Target, an HSP20 type chaperone from Halobacteria: MSALRDALRDLSDDVFFDLLESEDAYLLVLDVPGVTLESLDVAVEEGRLVVNAEREKDRPGDYRYVEENRPVFVDISLPLPDDASADAPSAEVDRGVLEINIPRRTTETTIDVTAPDRERSNDDVDAEPR

Starting design, a 78-residue minibinder: PPEWERKLAARIRESERALERYAGILSPHSYKWGQRILEVLKERFAEGEEFESEQALFSMAKHFEKYLEKALERAAQQ

Here is the predicted structure of the unmutated complex.
């Protein structure tokens, strides 16, 4: 959690963002004007959330740049929160707003360990526990 | 050709060689986006000074270099 917040704050001069949380997920909201679903990748690599995108920039044919300061590419790499689920994050982009849902670990599935005297289970080699 | 064009062309060629040098280490996503950045930079460079600013082209070249550095740092963390 704090590593993600620190990394996002280091981005704040370059990228506007909101970070929200619920019991089940974090929601990261990023302003990405000119980015569409076709020009966007969101992936998890080595415990990091990696966002790569290409901004669509129109230049009418009879204009030339005097100043070009909006970057064509977005590349953001953020540490996942410590309690991020093994489930993959999901992402949506709409009208230049990227929302990334990062599932949180809720309750781990616990395998109940039964008593060691389960000789009948060995007799039914292909039988599943009840 | 102007000196800046020659310097930029050389810088682009060096960036292409660097991407291919590290292709076996980079993740597929990192390699794909590295290729795309260079493709766009080369397309804009070919349009020339009529439509592109020298500053913006060098800024995109620098962006690729930082992109590759960060991608390699991620790969090295394993």
């Amino acid at each position: 959690m704090s590593a993600l917040r620190d990394a996002l704050r280091d981005l704040s001069d370059d990228v506007f963002f909101d970070l929200l949380e619920s019991e089940d997920a974090y929601l990261l909201v990023l302003d990405v004007p000119g980015v569409t679903l076709e020009s966007l990748d969101v992936a998890v690599e080595e415990g990091r959330l990696v966002v790569n995108a290409e901004r669509e920039k129109d230049r009418p044919g009879d204009y030339r740049y005097v100043e070009e300061n909006r970057p064509v590419f977005v590349d953001i790499s953020l540490p996942l929160p410590d309690d991020a689920s093994a489930d993959a994050p999901s992402a949506e982009v709409d009208r230049g707003v990227l929302e990334i849902n990062i599932p949180r670990r809720t309750t781990e599935t616990t395998i109940d360990v039964t008593a060691p005297d389960r000789e009948r289970s060995n007799d039914d080699v292909d039988a599943e526990p009840r | 050709p102007p000196e800046w064009e020659r310097k930029l062309a050389a810088r682009i060629r060096e960036s292409e060689r660097a991407l291919e040098r590290y292709a076996g280490i980079l993740s597929p996503h990192s390699y794909k986006w590295g290729q795309r950045i260079l493709e766009v930079l080369k397309e804009r460079f070919a349009e020339g000074e009529e439509f592109e600013s020298e500053q913006a082209l060098f800024s995109m070249a620098k962006h690729f270099e930082k992109y590759l550095e960060k991608a390699l740092e991620r790969a090295a963390q394993q």

The site spans several target strands and adjoining loops. It is rich in acidic residues, including D41, E45, E54, E68 and D75, with nonpolar surface at A43, V50, V72 and F73. The binder meets it mainly through helices 2 and 3.

All structures and effects on binding here are computed predictions, not measurements. Each design is made from, and compared with, the best one so far, called the template. Substitutions are always in the binder.

## Design 1: E50Q+Q55R

Loop residue E50 only grazes target R64, as Q55 in helix 3 does target E67. The E50Q+Q55R variant is predicted to bind about as tightly as the template, which stays unchanged.

Q50 makes a backbone hydrogen bond to target R64, while R55 forms a salt bridge with target E67 and a hydrogen bond to N69. Losses elsewhere, including binder K70's bridge to target D75, may offset these gains.

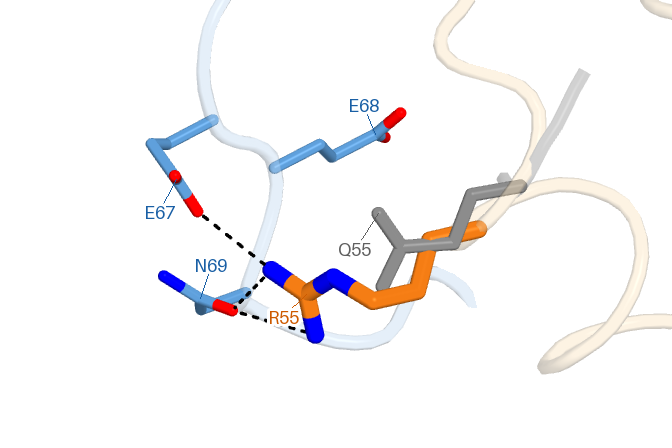
Q55R near target E67, E68 and N69, with the old side chain gray, the new one orange and target residues blue. Only one of the repeated predictions is pictured each time, with dashes for its possible hydrogen bonds; the discussion ignores those that don't recur across predictions.

## Design 2: I37S

I37, in helix 2, rests against the ring of target F73. I37S makes predicted binding far weaker.

The variant cannot be placed on the target with confidence, so its contacts are unknown. A small, polar serine probably cannot replace the hydrophobic contact.

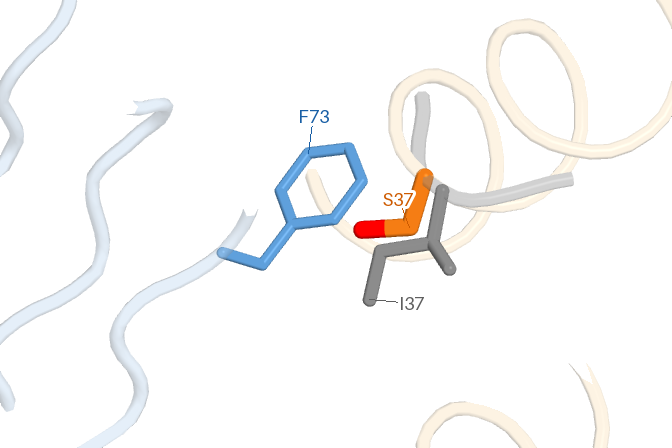
I37S beside target F73, with the variant overlaid on the template's pose.

## Design 3: I37L+Y67M

I37 touches target F73, and Y67 in helix 3 lies against target D75. In summary, the prediction for I37L+Y67M is a large setback.

No reliable arrangement of the complex emerges. Leucine branches differently from isoleucine and methionine lacks tyrosine's flat ring, so either might spoil the fit.

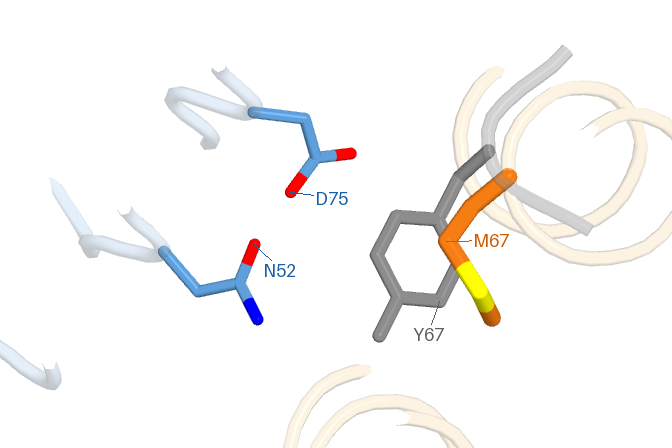
Y67M near target N52 and D75.

## Design 4: I37V

This substitution trims one carbon from the isoleucine touching target F73. As a result of I37V, predicted affinity is lost.

V37 still reaches the ring, but neighboring binder R36 no longer does, and K70 loses its bridge to target D75. Valine probably fills this space less well.

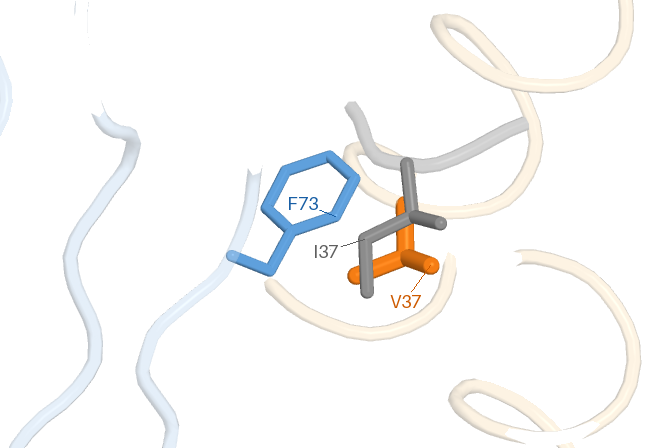
I37V beside target F73.

## Design 5: H29R

H29, in helix 2, contacts target A43. The modelled complex bearing H29R is likely tighter than the template's.

R29 keeps that contact, lies along target D41 and V50, and forms salt bridges with D41 and E45. Arginine seems to suit this patch because its stem covers nonpolar surface while its positive tip meets the acids. H29R enters the template.

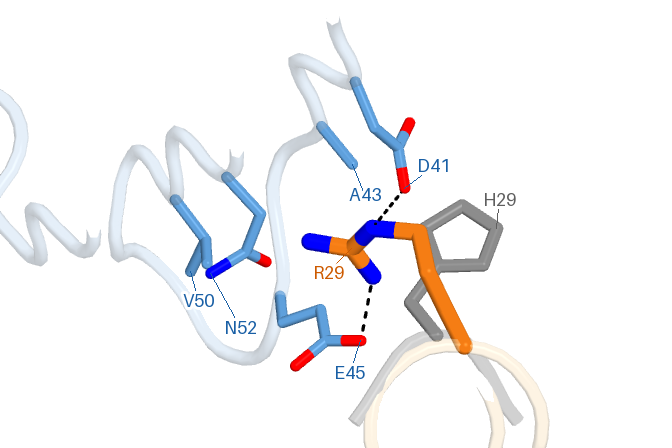
H29R among target D41, A43, E45, V50 and N52.

## Design 6: I37Y

An aromatic side chain replaces the isoleucine beside target F73. The I37Y variant is predicted to bind less tightly than the template.

Y37 still touches target F73, but binder H63 trades its contact with that ring for one with target P71. The extra bulk may disturb its neighbors, suggesting that shape matters here alongside hydrophobicity.

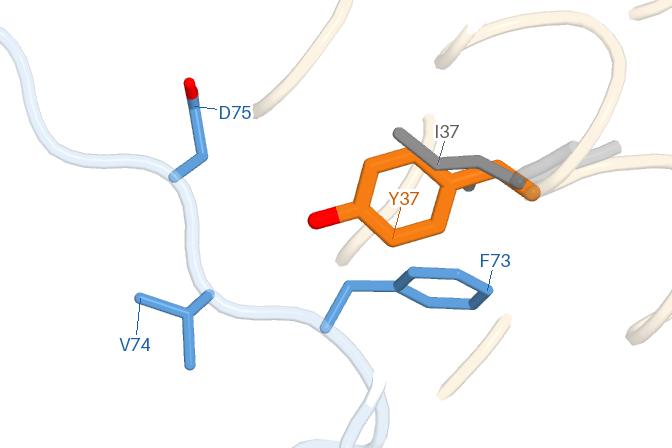
I37Y near target F73, V74 and D75.

## Design 7: R44G+R74P

R44, in helix 2, bridges to target E68 and sits near the similarly charged K57. R74, in helix 3, bridges to target E45 and touches R48 and V50. R44G+R74P makes computed binding weaker.

Neither new residue keeps a stable target contact, and binder R29 also loses its bridge to E45. Lost charge pairs may be responsible, as may the tendency of glycine and proline to destabilize helices. The two substitutions' effects cannot be separated.

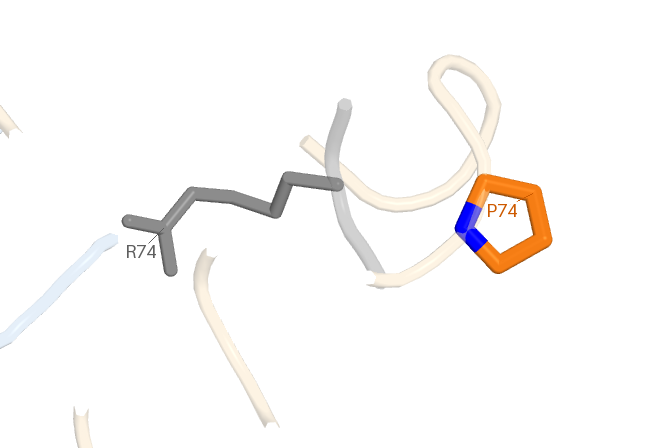
R74P with the old binder overlaid on the new pose, and no target residue near enough to draw.

## Design 8: A56R

A56, in helix 3, sits against target E68. The predicted verdict on A56R is a setback.

R56 touches E68 without forming a salt bridge, and binder M60 loses contact with target V72. A nearby opposite charge does not guarantee pairing, and the longer side chain may simply crowd this region.

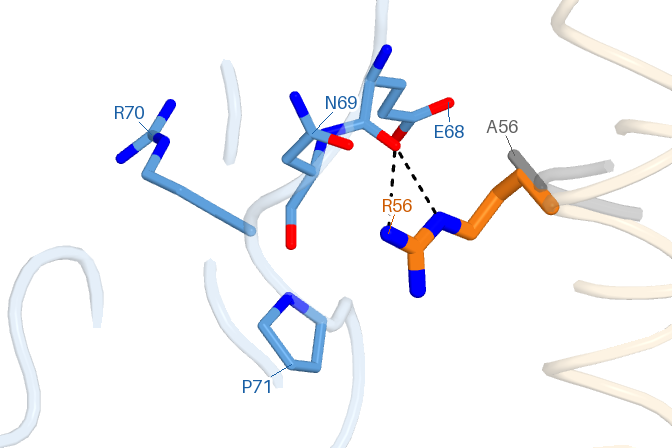
A56R beside target E68, N69, R70 and P71.

## Design 9: W33H

W33, in helix 2, hydrogen-bonds to target D41 and lies against D41, N52, A53 and F73. With W33H, predicted affinity is gained.

H33 touches target N52, F73 and D75. Both it and binder H63 now hydrogen-bond to D75, while binder K70 lets go of that residue. The compact, polar ring may allow a better arrangement around the aspartate. W33H joins H29R in the template.

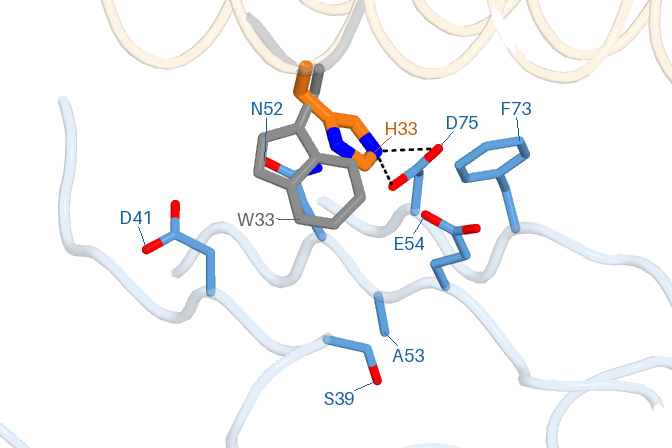
W33H among target D41, N52, A53, F73 and D75.

## Design 10: H33R

H33 contacts target N52 and F73 and hydrogen-bonds to D75. The modelled complex bearing H33R is likely about as tight as the template's, so histidine stays.

R33 bridges to target E54 and D75 and hydrogen-bonds to the backbone of A53 and V74. However, it leaves target F73, and binder R29 and E47 lose their bridges to target E45 and R59, respectively. Gains and losses plausibly cancel.

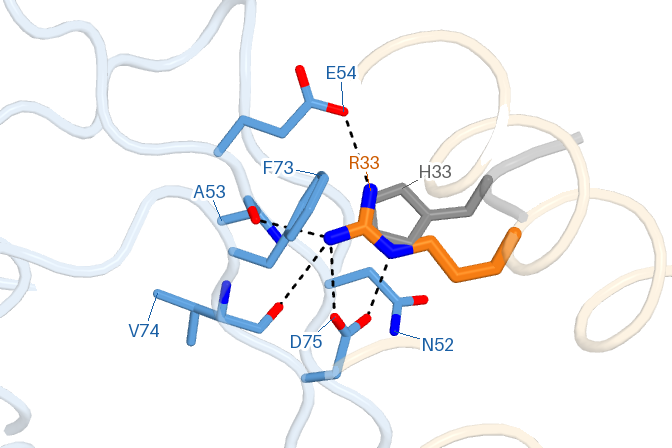
H33R among target N52, A53, E54, F73, V74 and D75.

## Design 11: M60R

M60, in helix 3, makes a nonpolar contact with target V72. The M60R variant is predicted to bind far less tightly than the template.

R60 leaves V72 and bridges to target E68, which loses its pairing with binder R44. The design apparently sacrifices a hydrophobic contact merely to exchange one salt bridge for another.

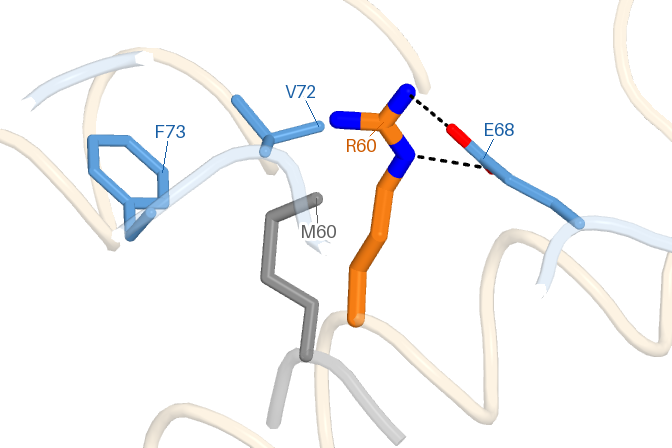
M60R near target E68, V72 and F73.

## Design 12: H33F

A nonpolar ring replaces the histidine that hydrogen-bonds to target D75. H33F makes predicted binding far weaker.

F33 touches target N52, A53 and F73 but cannot supply that hydrogen bond. Binder H63 also stops resting against D75, and R74 loses its bridge to target E45. Histidine's polarity probably counts for more than its aromatic surface.

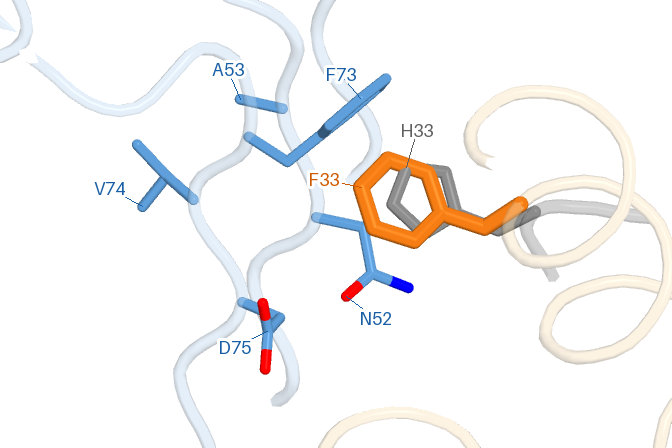
H33F among target N52, A53, F73, V74 and D75.

## Design 13: H33Y

Tyrosine brings a ring and a hydroxyl to where H33 meets target N52, F73 and D75. H33Y amounts to a large predicted setback.

Y33 touches all three, but its hydrogen bonds go to the backbone of target A53 and V74. Its hydroxyl may reach too far to serve D75, with which histidine and arginine both make polar contacts.

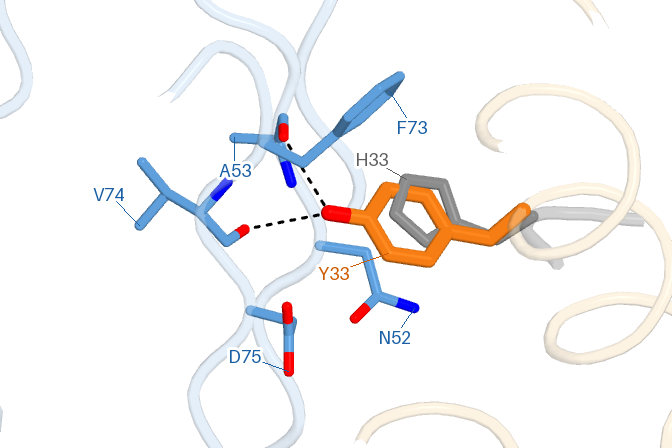
H33Y among target N52, A53, F73, V74 and D75.

## Design 14: R44V+R74P

Binder R44 pairs with target E68, while R74 pairs with target E45 and touches R48 and V50. As a result of R44V+R74P, much predicted affinity is lost.

V44 has no lasting target contact, P74 touches only target R48, and binder F51 comes away from target R59. Removing two positive charges likely hurts against this acidic surface, though neither substitution is tested alone.

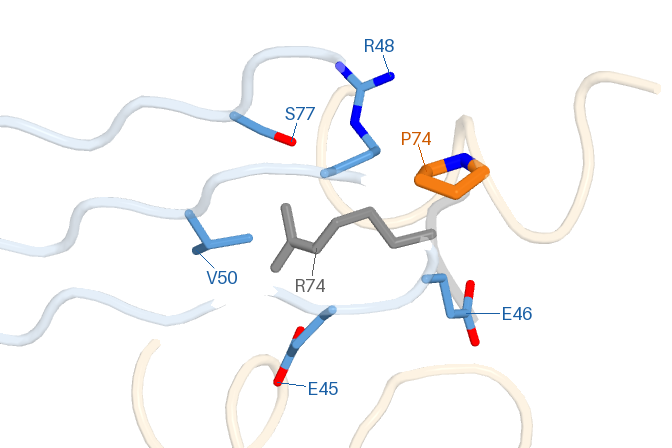
R74P near target E45, E46, R48, V50 and S77.

## Design 15: H33Y+F51M

H33 hydrogen-bonds to target D75. Loop residue F51 touches target R59 and R64 and shares a backbone hydrogen bond with Y65. The modelled complex bearing H33Y+F51M is likely looser than the template's.

Y33 again bonds to the target backbone instead of D75. M51 retains only the R59 contact, while binder E50 gains a backbone hydrogen bond to target R64. The loss is smaller than with H33Y alone, so F51M may partly compensate, though the contacts do not clearly show how.

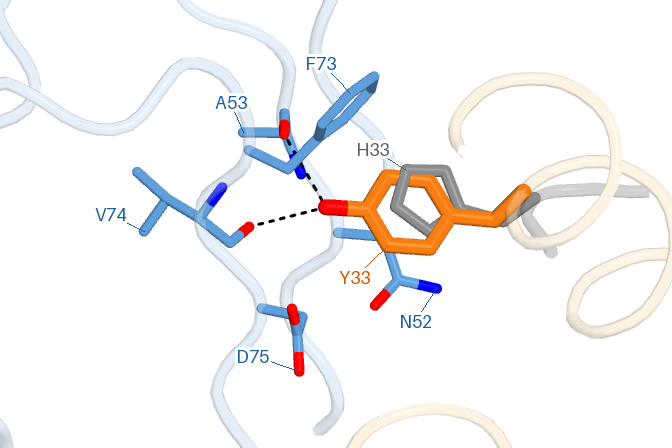
The H33Y substitution of this pair, near target N52, A53, F73, V74 and D75.

## Design 16: F51H+E52Y

F51 contacts target R59, R64 and Y65, while its loop neighbor E52 holds a negative charge near target E68. The F51H+E52Y variant is predicted to bind more tightly than the template.

H51 keeps the R59 contact and the backbone bond to Y65, and Y52 settles against target Y65. Binder E49 and S53 add backbone hydrogen bonds to target R64 and Y65, respectively. Reduced repulsion and closer pairing of the loops may explain the gain, but neither substitution can be credited alone. Both enter the template.

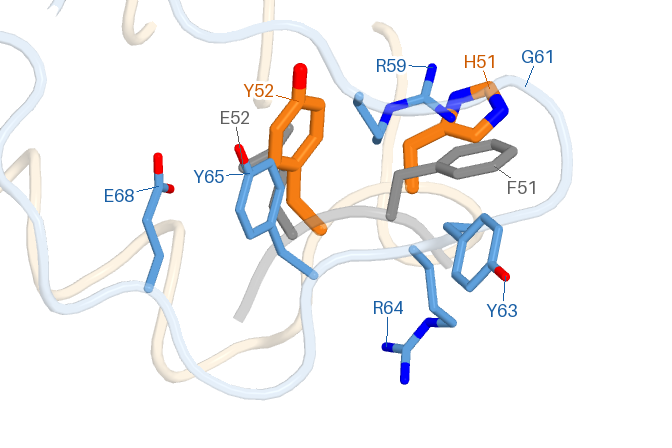
F51H+E52Y beside target R59, Y63, R64, Y65 and E68.

## Design 17: H33Y

In the template with the altered loop, H33 still touches target N52 and F73 and hydrogen-bonds to D75. H33Y makes predicted binding weaker.

Y33 once more exchanges the D75 hydrogen bond for bonds to the backbone of target A53 and V74, and binder R74 loses a hydrogen bond to target S77. The preference for histidine appears to survive the loop change.

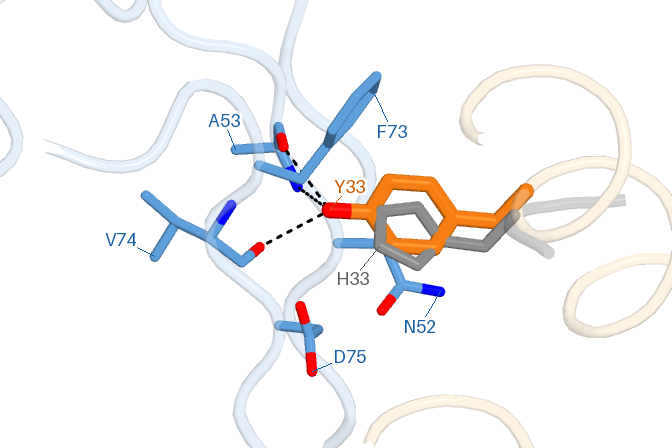
H33Y in the updated template, near target N52, A53, F73, V74 and D75.

## What the target wants

The best design is design 16, carrying H29R+W33H+F51H+E52Y, and it is predicted to bind far better than the start.

Final sequence: PPEWERKLAARIRESERALERYAGILSPRSYKHGQRILEVLKERFAEGEEHYSEQALFSMAKHFEKYLEKALERAAQQ

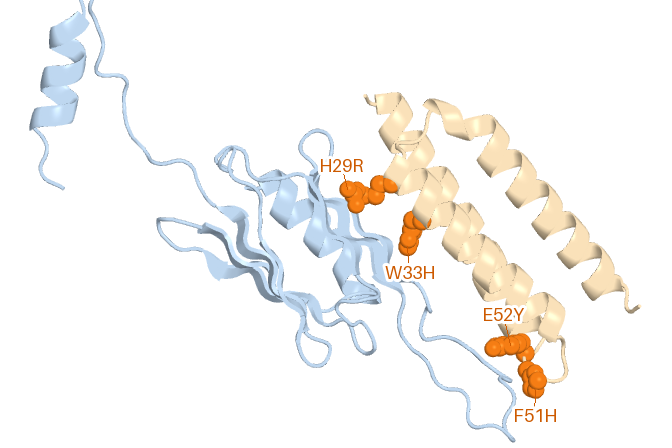
The whole final complex, with the target pale blue, the binder pale orange and side chains that differ from the start as orange spheres.

The predictions favor closely fitted nonpolar contacts on target V72 and F73, supplied by binder I37 and M60 alongside V40. Around these, they favor partners for the target's acids: arginine at binder position 29 for D41 and E45, and histidine or arginine at 33 for D75. In the binder loop, they favor H51 and Y52 together, with backbone hydrogen bonds along target R64 and Y65.

They disfavor serine, valine or tyrosine at binder position 37, and phenylalanine, tyrosine or tryptophan in place of H33. They also disfavor replacing R44 with glycine or valine while R74 becomes proline. Although the site is acidic, arginine at 56 or 60 lowers predicted affinity, so added positive charge appears most useful where it reaches an acid while preserving the nonpolar contacts.